Minibinder design against four and a half LIM domains protein 5-like

This site posed a problem of mixed chemistry. Its strands and helices presented aromatic and aliphatic side chains, while the loops between them carried many acidic and basic groups. A binder had to cover the oily surface while accommodating nearby charges and exposed backbone.

The target was four and a half LIM domains protein 5-like from Neognathae, possibly only part of the full protein: MENPTRMTSNRTDCHYCLQSLRGRKYALREENTYCVACYDSLFANPCEECKQPIECDSKDLAYKGRHWHEGCFKCAKCSRSLVEKPFAAKDELLLCTECYSDEYSSKCFHCQKTIMP

The starting design was a 93-residue minibinder: MKRIILEEEEVEILGYKFKLEIEAEELDENGYYPNAIVLKPLDKNQIEFVYPAIGGGSNRLFYEDENPKEVIKKLKKRFFKKMEKALEKELKQ

Modelled complex:
């Protein structure tokens, strides 16, 4: 069945597996509804760090088309989390502000070629 | 999903000039989901400063009682409000 959409979306079935979505969270994609399991199996982005799918009910940190789990989104030098923090991106490396500052020292601000985080 | 740039402008922060971009992922017919503010130094090296979306996560999930278009609209509004606050903080540093 190709379009199980209903006037009241409260009682829809998963577009792929046809199981009831009654009382459950569901994902919406291109006007189709999916249960979490099917959405993840069909559409989940792979994490850049661990290569495992990022489930749609968890955080998906995105940057330049790349995706990470919350726990995989880390500074390349110190491995501290970059979640909800500004960071510097150089080539394919992501650096927290502290590691970036260490690379460029405080006197680099005087040269006006480097910015603060 | 397709990555798009919603907005570009030149800004000056603490005496340095940047191209500011707002990166987003295109949703289907419901619009887009903003991901980050990106500051690109105009000197064209490959370094960027990124301010990621605060509180990201499973914004694609809906309960059966929710209107998806309204949920997405509220999330975008919250995201832009947080981005304004974060950018203001950067300007004072």
């Amino acid at each position: 069945m190709e379009n199980p959409t209903r006037m009241t979306s409260n009682r829809t079935d998963c577009h792929y597996c046809l199981q009831s979505l009654r009382g459950r969270k569901y994902a919406l994609r291109e006007e189709n509804t999916y249960c979490v399991a099917c959405y993840d199996s069909l559409f989940a982005n792979p994490c850049e760090e661990c290569k495992q799918p990022i489930e749609c009910d968890s955080k998906d940190l995105a940057y330049k088309g790349r995706h990470w789990h919350e726990g995989c989104f880390k500074c390349a030098k110190c491995s501290r989390s970059l979640v909800e923090k500004p960071f510097a991106a150089k080539d394919e490396l992501l650096l927290c502000t502290e590691c970036y500052s260490d690379e460029y020292s405080s006197k680099c601000f005087h040269c006006q070629k480097t910015i603060m985080p | 999903m397709k990555r798009i740039i919603l907005e570009e402008e030149e800004v000056e922060i603490l005496g340095y000039k940047f191209k500011l971009e707002i990166e987003a992922e295109e949703l289907d017919e419901n619009g887009y989901y903003p991901n980050a503010i990106v500051l690109k130094p105009l000197d064209k090296n490959q370094i960027e400063f990124v301010y990621p979306a605060i509180g990201g996560g499973s914004n694609r999930l809906f309960y059966e009682d929710e209107n998806p278009k309204e949920v997405i609209k509220k999330l975008k509004k919250r995201f832009f409000k947080k981005m304004e606050k974060a950018l203001e903080k950067e300007l004072k540093q």

All structures and effects were computed, by comparing how well modelled interfaces were rated, and none was measured. Each trial was made on the current lead and judged against it, beginning with the starting design. Edited positions always belong to the binder.

Trial 1. The edit was F to V at position 49, in the fourth strand, where the ring had rested against target A88 and Y100. Predicted affinity decreased, and the edit was dropped. The variant could not be placed reliably on the target. Valine was probably too short to cover the surface that an aromatic ring reached.

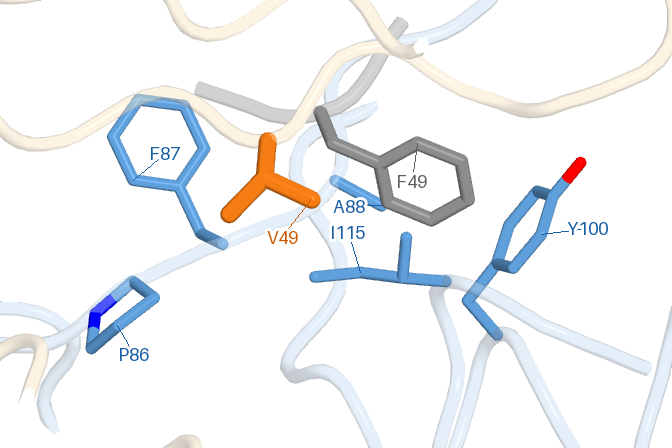
F to V at position 49 near target A88 and Y100, with the old side chain gray, the new one orange and target residues blue. Each close-up shows one of several predicted models, with close polar atoms joined by dashes; a bond that most other predictions lack is treated as absent in the text.

Trial 2. L to I at position 14 altered a loop residue with no consistent target contact. The edit was predicted to be tolerated, with essentially no change, and was not adopted. Its binding geometry was uncertain, so this swap between similar hydrophobic residues revealed little about the interface.

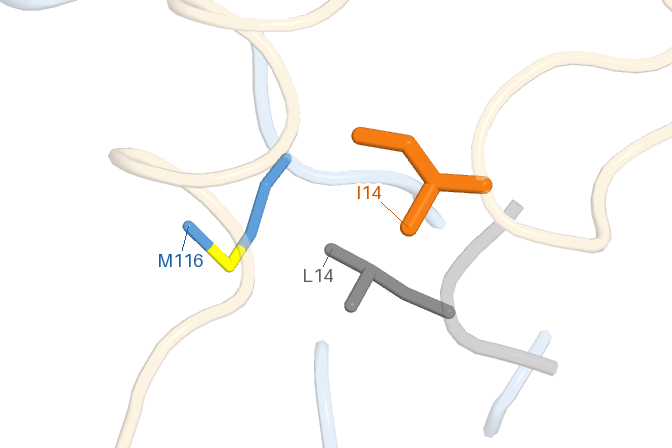
L to I at position 14, overlaid on the earlier pose, near target M116.

Trial 3. Three edits came together: D to R at position 28, I to L at position 47 and I to Y at position 54. In the second strand, D28 had grazed target E31. The loop residue I47 had lain against target K90 and Y100, and I54, also in a loop, against target E84. The predicted effect was negative, and all were discarded. No dependable complex emerged, and the loss could not be assigned to any one edit.

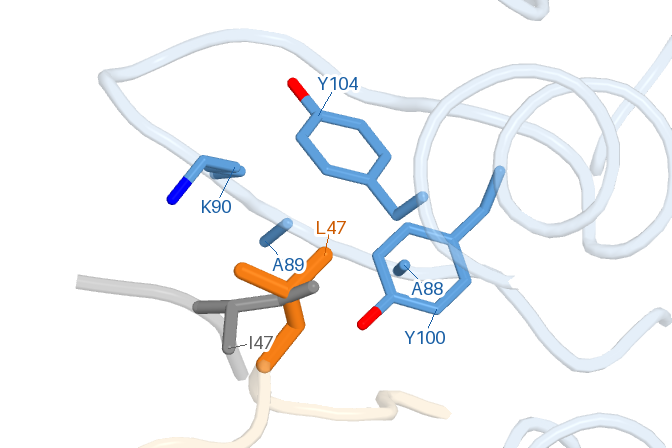
I to L at position 47, with target A88, K90 and Y100.

Trial 4. P to K at position 52 replaced a fourth-strand proline that touched target F87. This was predicted to be damaging and was not kept. The model found no convincing arrangement of the two proteins. A flexible, charged lysine plausibly suited the aromatic surface less well than a compact nonpolar ring.

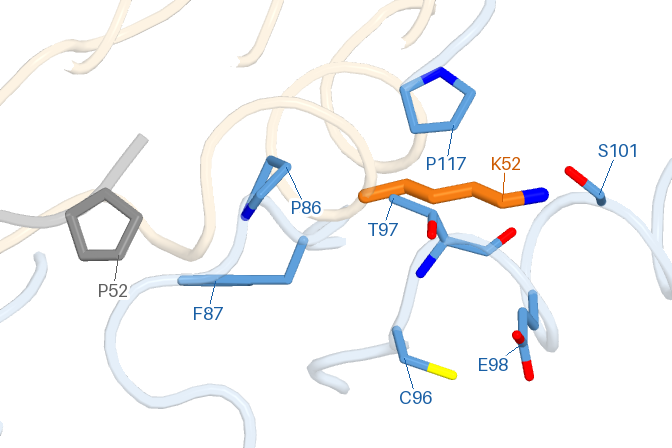
P to K at position 52, overlaid on the earlier pose, with target P86, F87 and T97.

Trial 5. The edit was N to T at position 35, in the third strand, where asparagine had only brushed target A62. Predicted affinity increased, and the variant became the current lead. Threonine settled against A62. Its methyl group probably made a better partner for alanine than an amide did, and its branched shape generally suits strands.

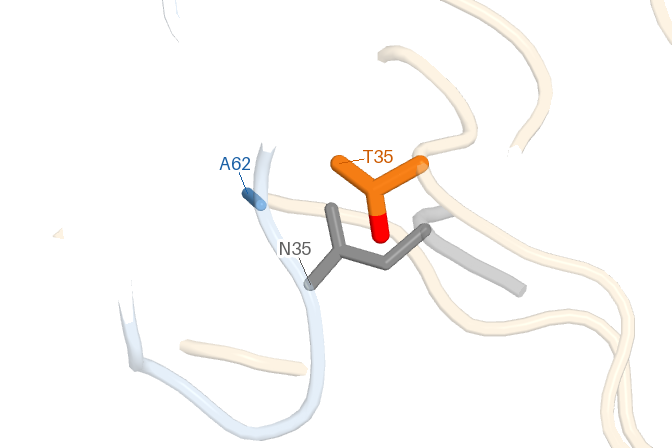
N to T at position 35, beside target A62.

Trial 6. V to N at position 50 changed a fourth-strand residue that lay against target Y63 and F87 and shared a backbone hydrogen bond with F87. The predicted effect was negative, so the lead retained valine. The variant had no reliable placement. In these surroundings, the amide may have failed to repay the loss of valine's nonpolar contact.

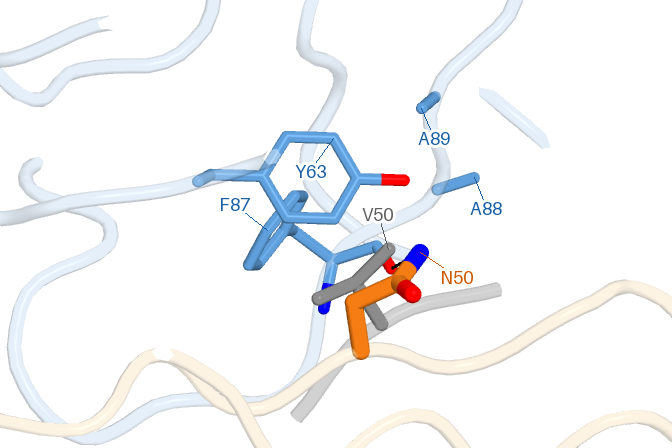
V to N at position 50, with target Y63, F87 and A89.

Trial 7. M to P at position 1 changed the binder's N-terminal residue, which had lightly touched target R29 and Y39. Predicted affinity fell, and methionine stayed. Proline grazed only R29. Farther away, binder G57 lost its backbone hydrogen bond with target S58, and binder R60 its salt bridge with target D60. These losses may have mattered, though the local contacts did not explain them.

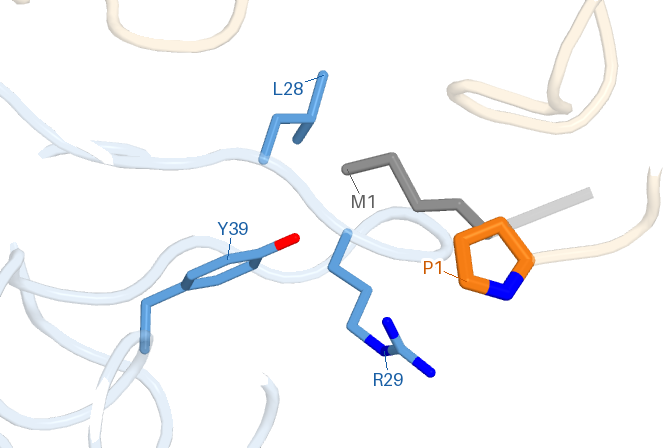
M to P at position 1, with target L28, R29 and Y39.

Trial 8. This trial combined E to K at position 29, F to Y at position 49 and V to N at position 50. The loop residue E29 had sat near the like charge of target E31. F49 had contacted target A88 and Y100, and V50 target Y63 and F87. The combination was predicted to be strongly advantageous and became the current lead. K29 formed a salt bridge with E31, and Y49 lay against target T97. N50 kept valine's contacts and backbone pairing while adding hydrogen bonds to Y63 and the F87 backbone. Binder Y51 and A86 gained contacts with target E84 and P86, respectively, although binder E48 lost its bonds to target Y63 and K64, and I47 left target K90. Charge matching and new hydrogen bonds may both have helped, but no edit could be credited alone. Since N50 by itself had been unfavorable, its value apparently depended on the accompanying edits.

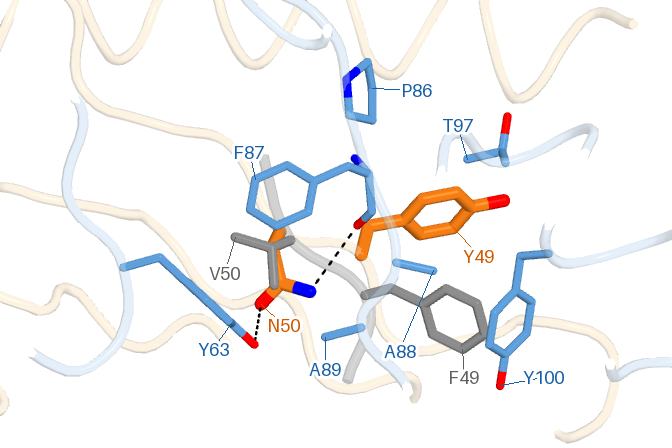
V to N at position 50 and F to Y at position 49, with target Y63, F87, T97 and Y100.

Trial 9. I to F at position 47 altered the loop residue resting on target Y100. Predicted affinity decreased sharply, and the edit was rejected. No trustworthy complex was obtained. Both side chains are hydrophobic, so shape was the likelier problem, with a broad, rigid ring perhaps unable to fit where isoleucine did.

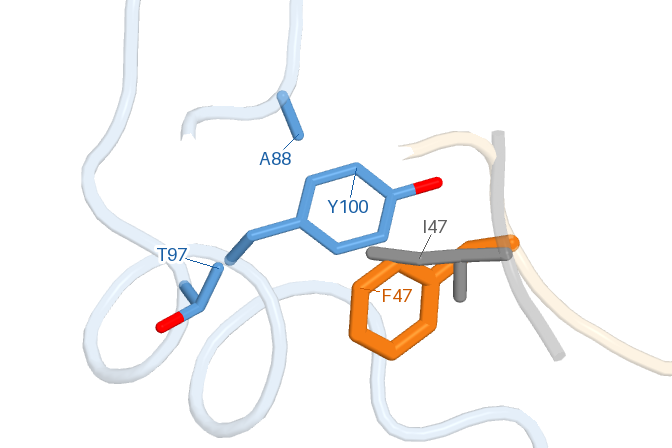
I to F at position 47, with target A88, T97 and Y100.

Trial 10. The edits were Y to D at position 51, F to W at position 62 and A to L at position 86. Strand residue Y51 had covered target E84, K85 and P86. Loop residue F62 had paired its backbone with target Y26 and touched both Y26 and L28, while helical A86 had met target P86. The set was predicted to be severely damaging and was discarded. Its position on the target was unresolved. Placing an acid near E84 or enlarging either of the other side chains could have been responsible.

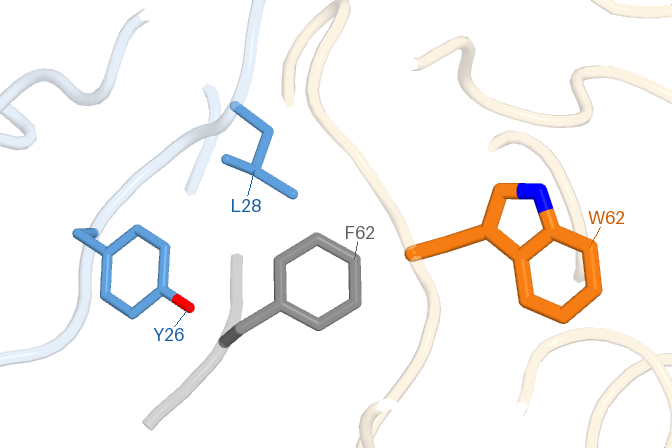
F to W at position 62, overlaid on the earlier pose, with target Y26 and L28.

Trial 11. E to Y at position 64 replaced a loop residue that lay against target R22 and hydrogen-bonded to the backbone of target G23. The predicted effect was strongly negative, and glutamate stayed. Tyrosine touched target T12 and R22 but lacked the bond to G23. Binder G56 gained a backbone hydrogen bond with target D60, while binder M1 left target R29. An acid probably suited this arginine-rich loop better than a neutral ring.

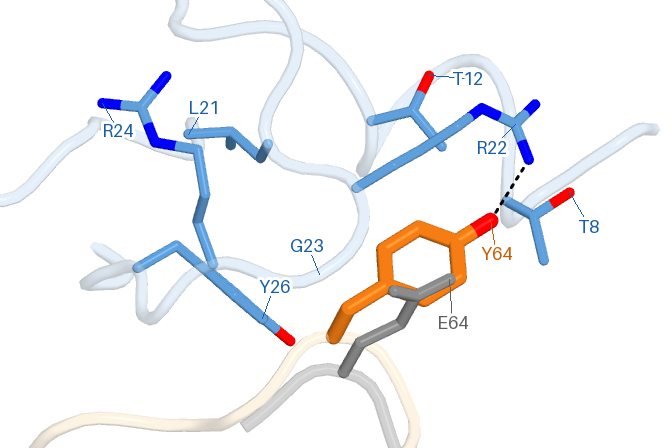
E to Y at position 64, with target T12, R22, G23 and R24.

Trial 12. Three edits were tested: K to R at position 44, P to L at position 52 and E to K at position 64. K44, in a loop, had no regular target partner. P52 had nestled against target L61, F73 and F87, and E64 had engaged target R22 and G23. Predicted affinity dropped steeply, and none was kept. The binder shifted, leaving L52 on target P86 and F87, K64 skimming target R11, R24 and their neighbors, and R44 still unengaged. Binder A53 gained contacts with target Y63 and F87, but I47 lost target Y100 and N50 lost its hydrogen bond to Y63. Charge repulsion at position 64 or the loss of proline's shape were possible causes that this trial could not separate.

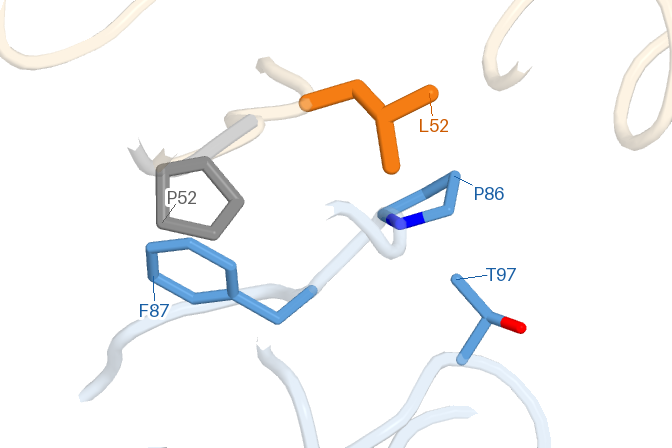
P to L at position 52, with the old binder overlaid on the new pose, near target P86, F87 and T97.

Trial 13. Y to R at position 51 removed the fourth-strand ring that spanned target E84, K85 and P86. The edit was predicted to be highly damaging and was not adopted. The variant could not be positioned with confidence. Although arginine might have paired with E84, a flat ring probably fitted better against proline and the aliphatic stems of the charged residues.

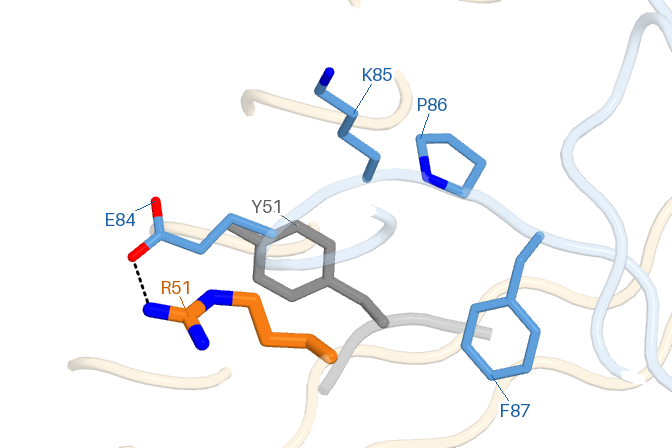
Y to R at position 51, with target E84, K85 and P86.

Trial 14. The edit was L to V at position 27, a second-strand residue whose backbone hydrogen-bonded to target E30. Predicted affinity decreased, so leucine remained. Valine preserved that bond and touched target L28. Binder I54 gained contact with target K59 and binder G55 a backbone bond with target D60, while M1 left target R29. These mostly added contacts did not account for the decline.

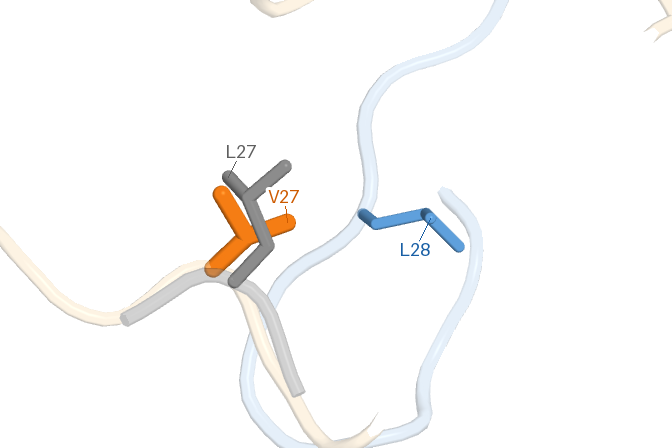
L to V at position 27, beside target L28.

Trial 15. L to Y at position 61 changed a loop residue surrounded by target K25, A27, V36, C56 and D57. The predicted effect was negative, and the lead was unchanged. Tyrosine lay against target Y26, A27, V36 and Y39 and hydrogen-bonded to target D40, leaving C56 and D57 behind. Binder M1, L27 and P68 lost their links to target R29, E30 and L28, respectively. The longer side chain apparently found a different seat at the expense of the wider fit.

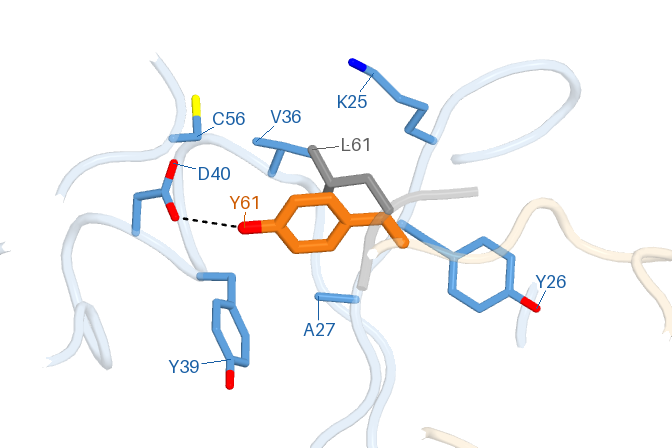
L to Y at position 61, with target A27, V36, Y39, D40 and C56.

Trial 16. Y to F at position 49 and N to V at position 50 restored the starting residues, alongside K to Y at position 76. Y49 had touched target T97, N50 had hydrogen-bonded to target Y63 and F87, and helical K76 had no lasting target contact. Predicted affinity decreased greatly, and the edits were dropped. No reliable complex formed even though binder K29 remained. This suggested that the Y49 and N50 pair mattered, although the edit at position 76 clouded the inference.

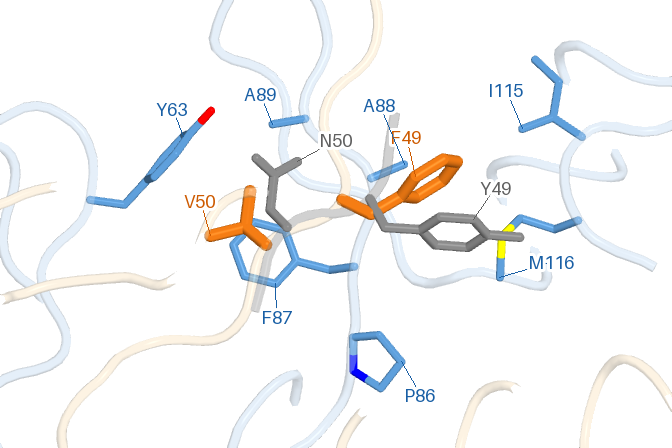
N to V at position 50 and Y to F at position 49, with target Y63, P86, F87 and A88.

Trial 17. G to V at position 31 changed a third-strand residue with no regular target contact. The edit was predicted to be advantageous, giving a new current lead. Valine itself only grazed target L28. However, binder L27 gained a backbone hydrogen bond with target R29, and binder D28 traded side-on contact with target E31 for contact with L28 and a hydrogen bond to the E31 backbone. M1 left target R29. Replacing flexible glycine probably steadied the neighboring segment for pairing.

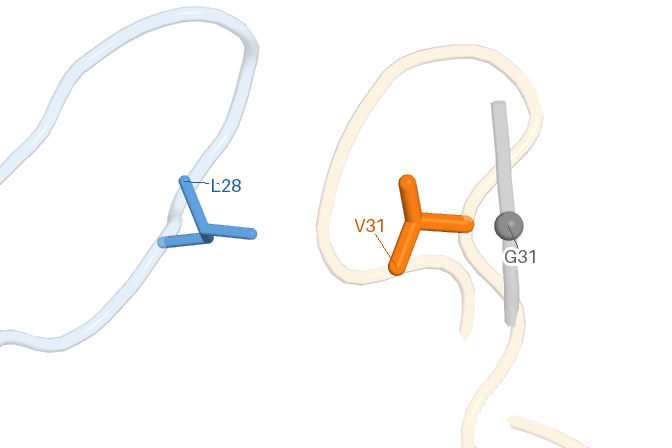
G to V at position 31, near target L28.

Trial 18. I to F at position 47 was tried on the updated lead, where isoleucine still rested on target Y100. The predicted effect was strongly negative, and isoleucine was retained. As in trial 9, the complex could not be modelled with confidence, which supported a shape restriction at this position.

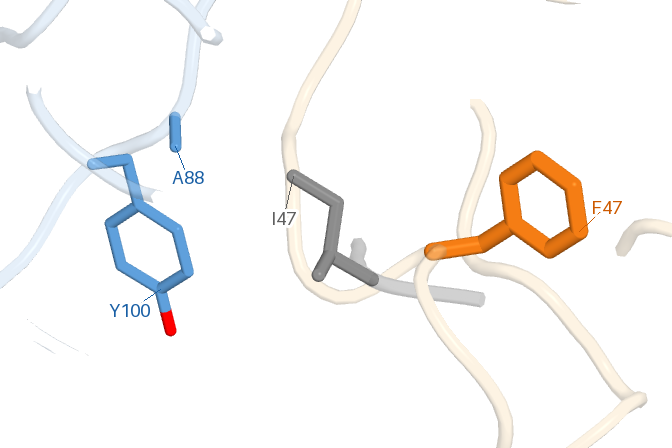
I to F at position 47, overlaid on the earlier pose, with target A88 and Y100.

The best design overall came from trial 17 and carried K29, V31, T35, Y49 and N50. Its interface was modelled with confidence, and its predicted affinity was far above that of the starting design.

Final sequence: MKRIILEEEEVEILGYKFKLEIEAEELDKNVYYPTAIVLKPLDKNQIEYNYPAIGGGSNRLFYEDENPKEVIKKLKKRFFKKMEKALEKELKQ

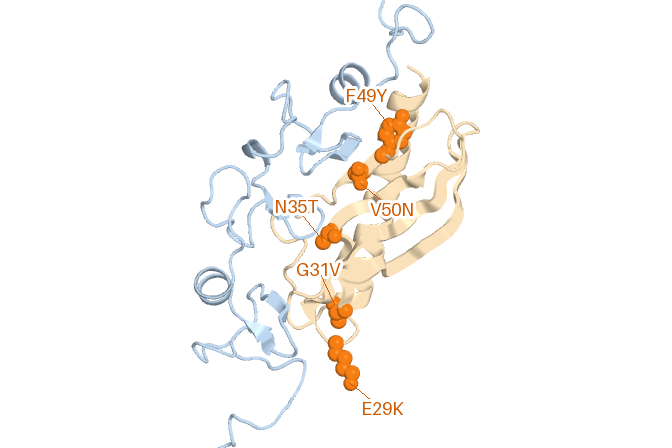
The whole final complex, with the target pale blue, the binder pale orange and side chains that differ from the start shown as orange spheres.

The predictions favored a binder that paired its backbone with the target at F87, Y26, R29 and E30 and placed closely fitting side chains alongside. Around target F87, they favored binder I47 against Y100, an aromatic residue at position 49, tyrosine at position 51 over E84 to P86, and proline at position 52 against F73 and F87. Asparagine at position 50 supplied hydrogen bonds, but was favored only in a set with Y49 and K29. The K29 salt bridge was not among the final contacts.

Elsewhere, the predictions favored leucine at binder position 61 against target A27 and V36, and glutamate at position 64 beside target R22. Binder F62 lay against target Y26 and L28, though it was never varied alone. Small branched residues suited the third strand, with threonine at position 35 against target A62 and valine at position 31 near L28.

The predictions argued against aromatic rings at binder positions 47, 61 and 64, charged residues at 51 and 52, valine at 27 and 49, and proline at 1. An added contact did not by itself raise predicted affinity, and the favored designs were those that preserved the fit on both the F87 and Y26 sides of the site.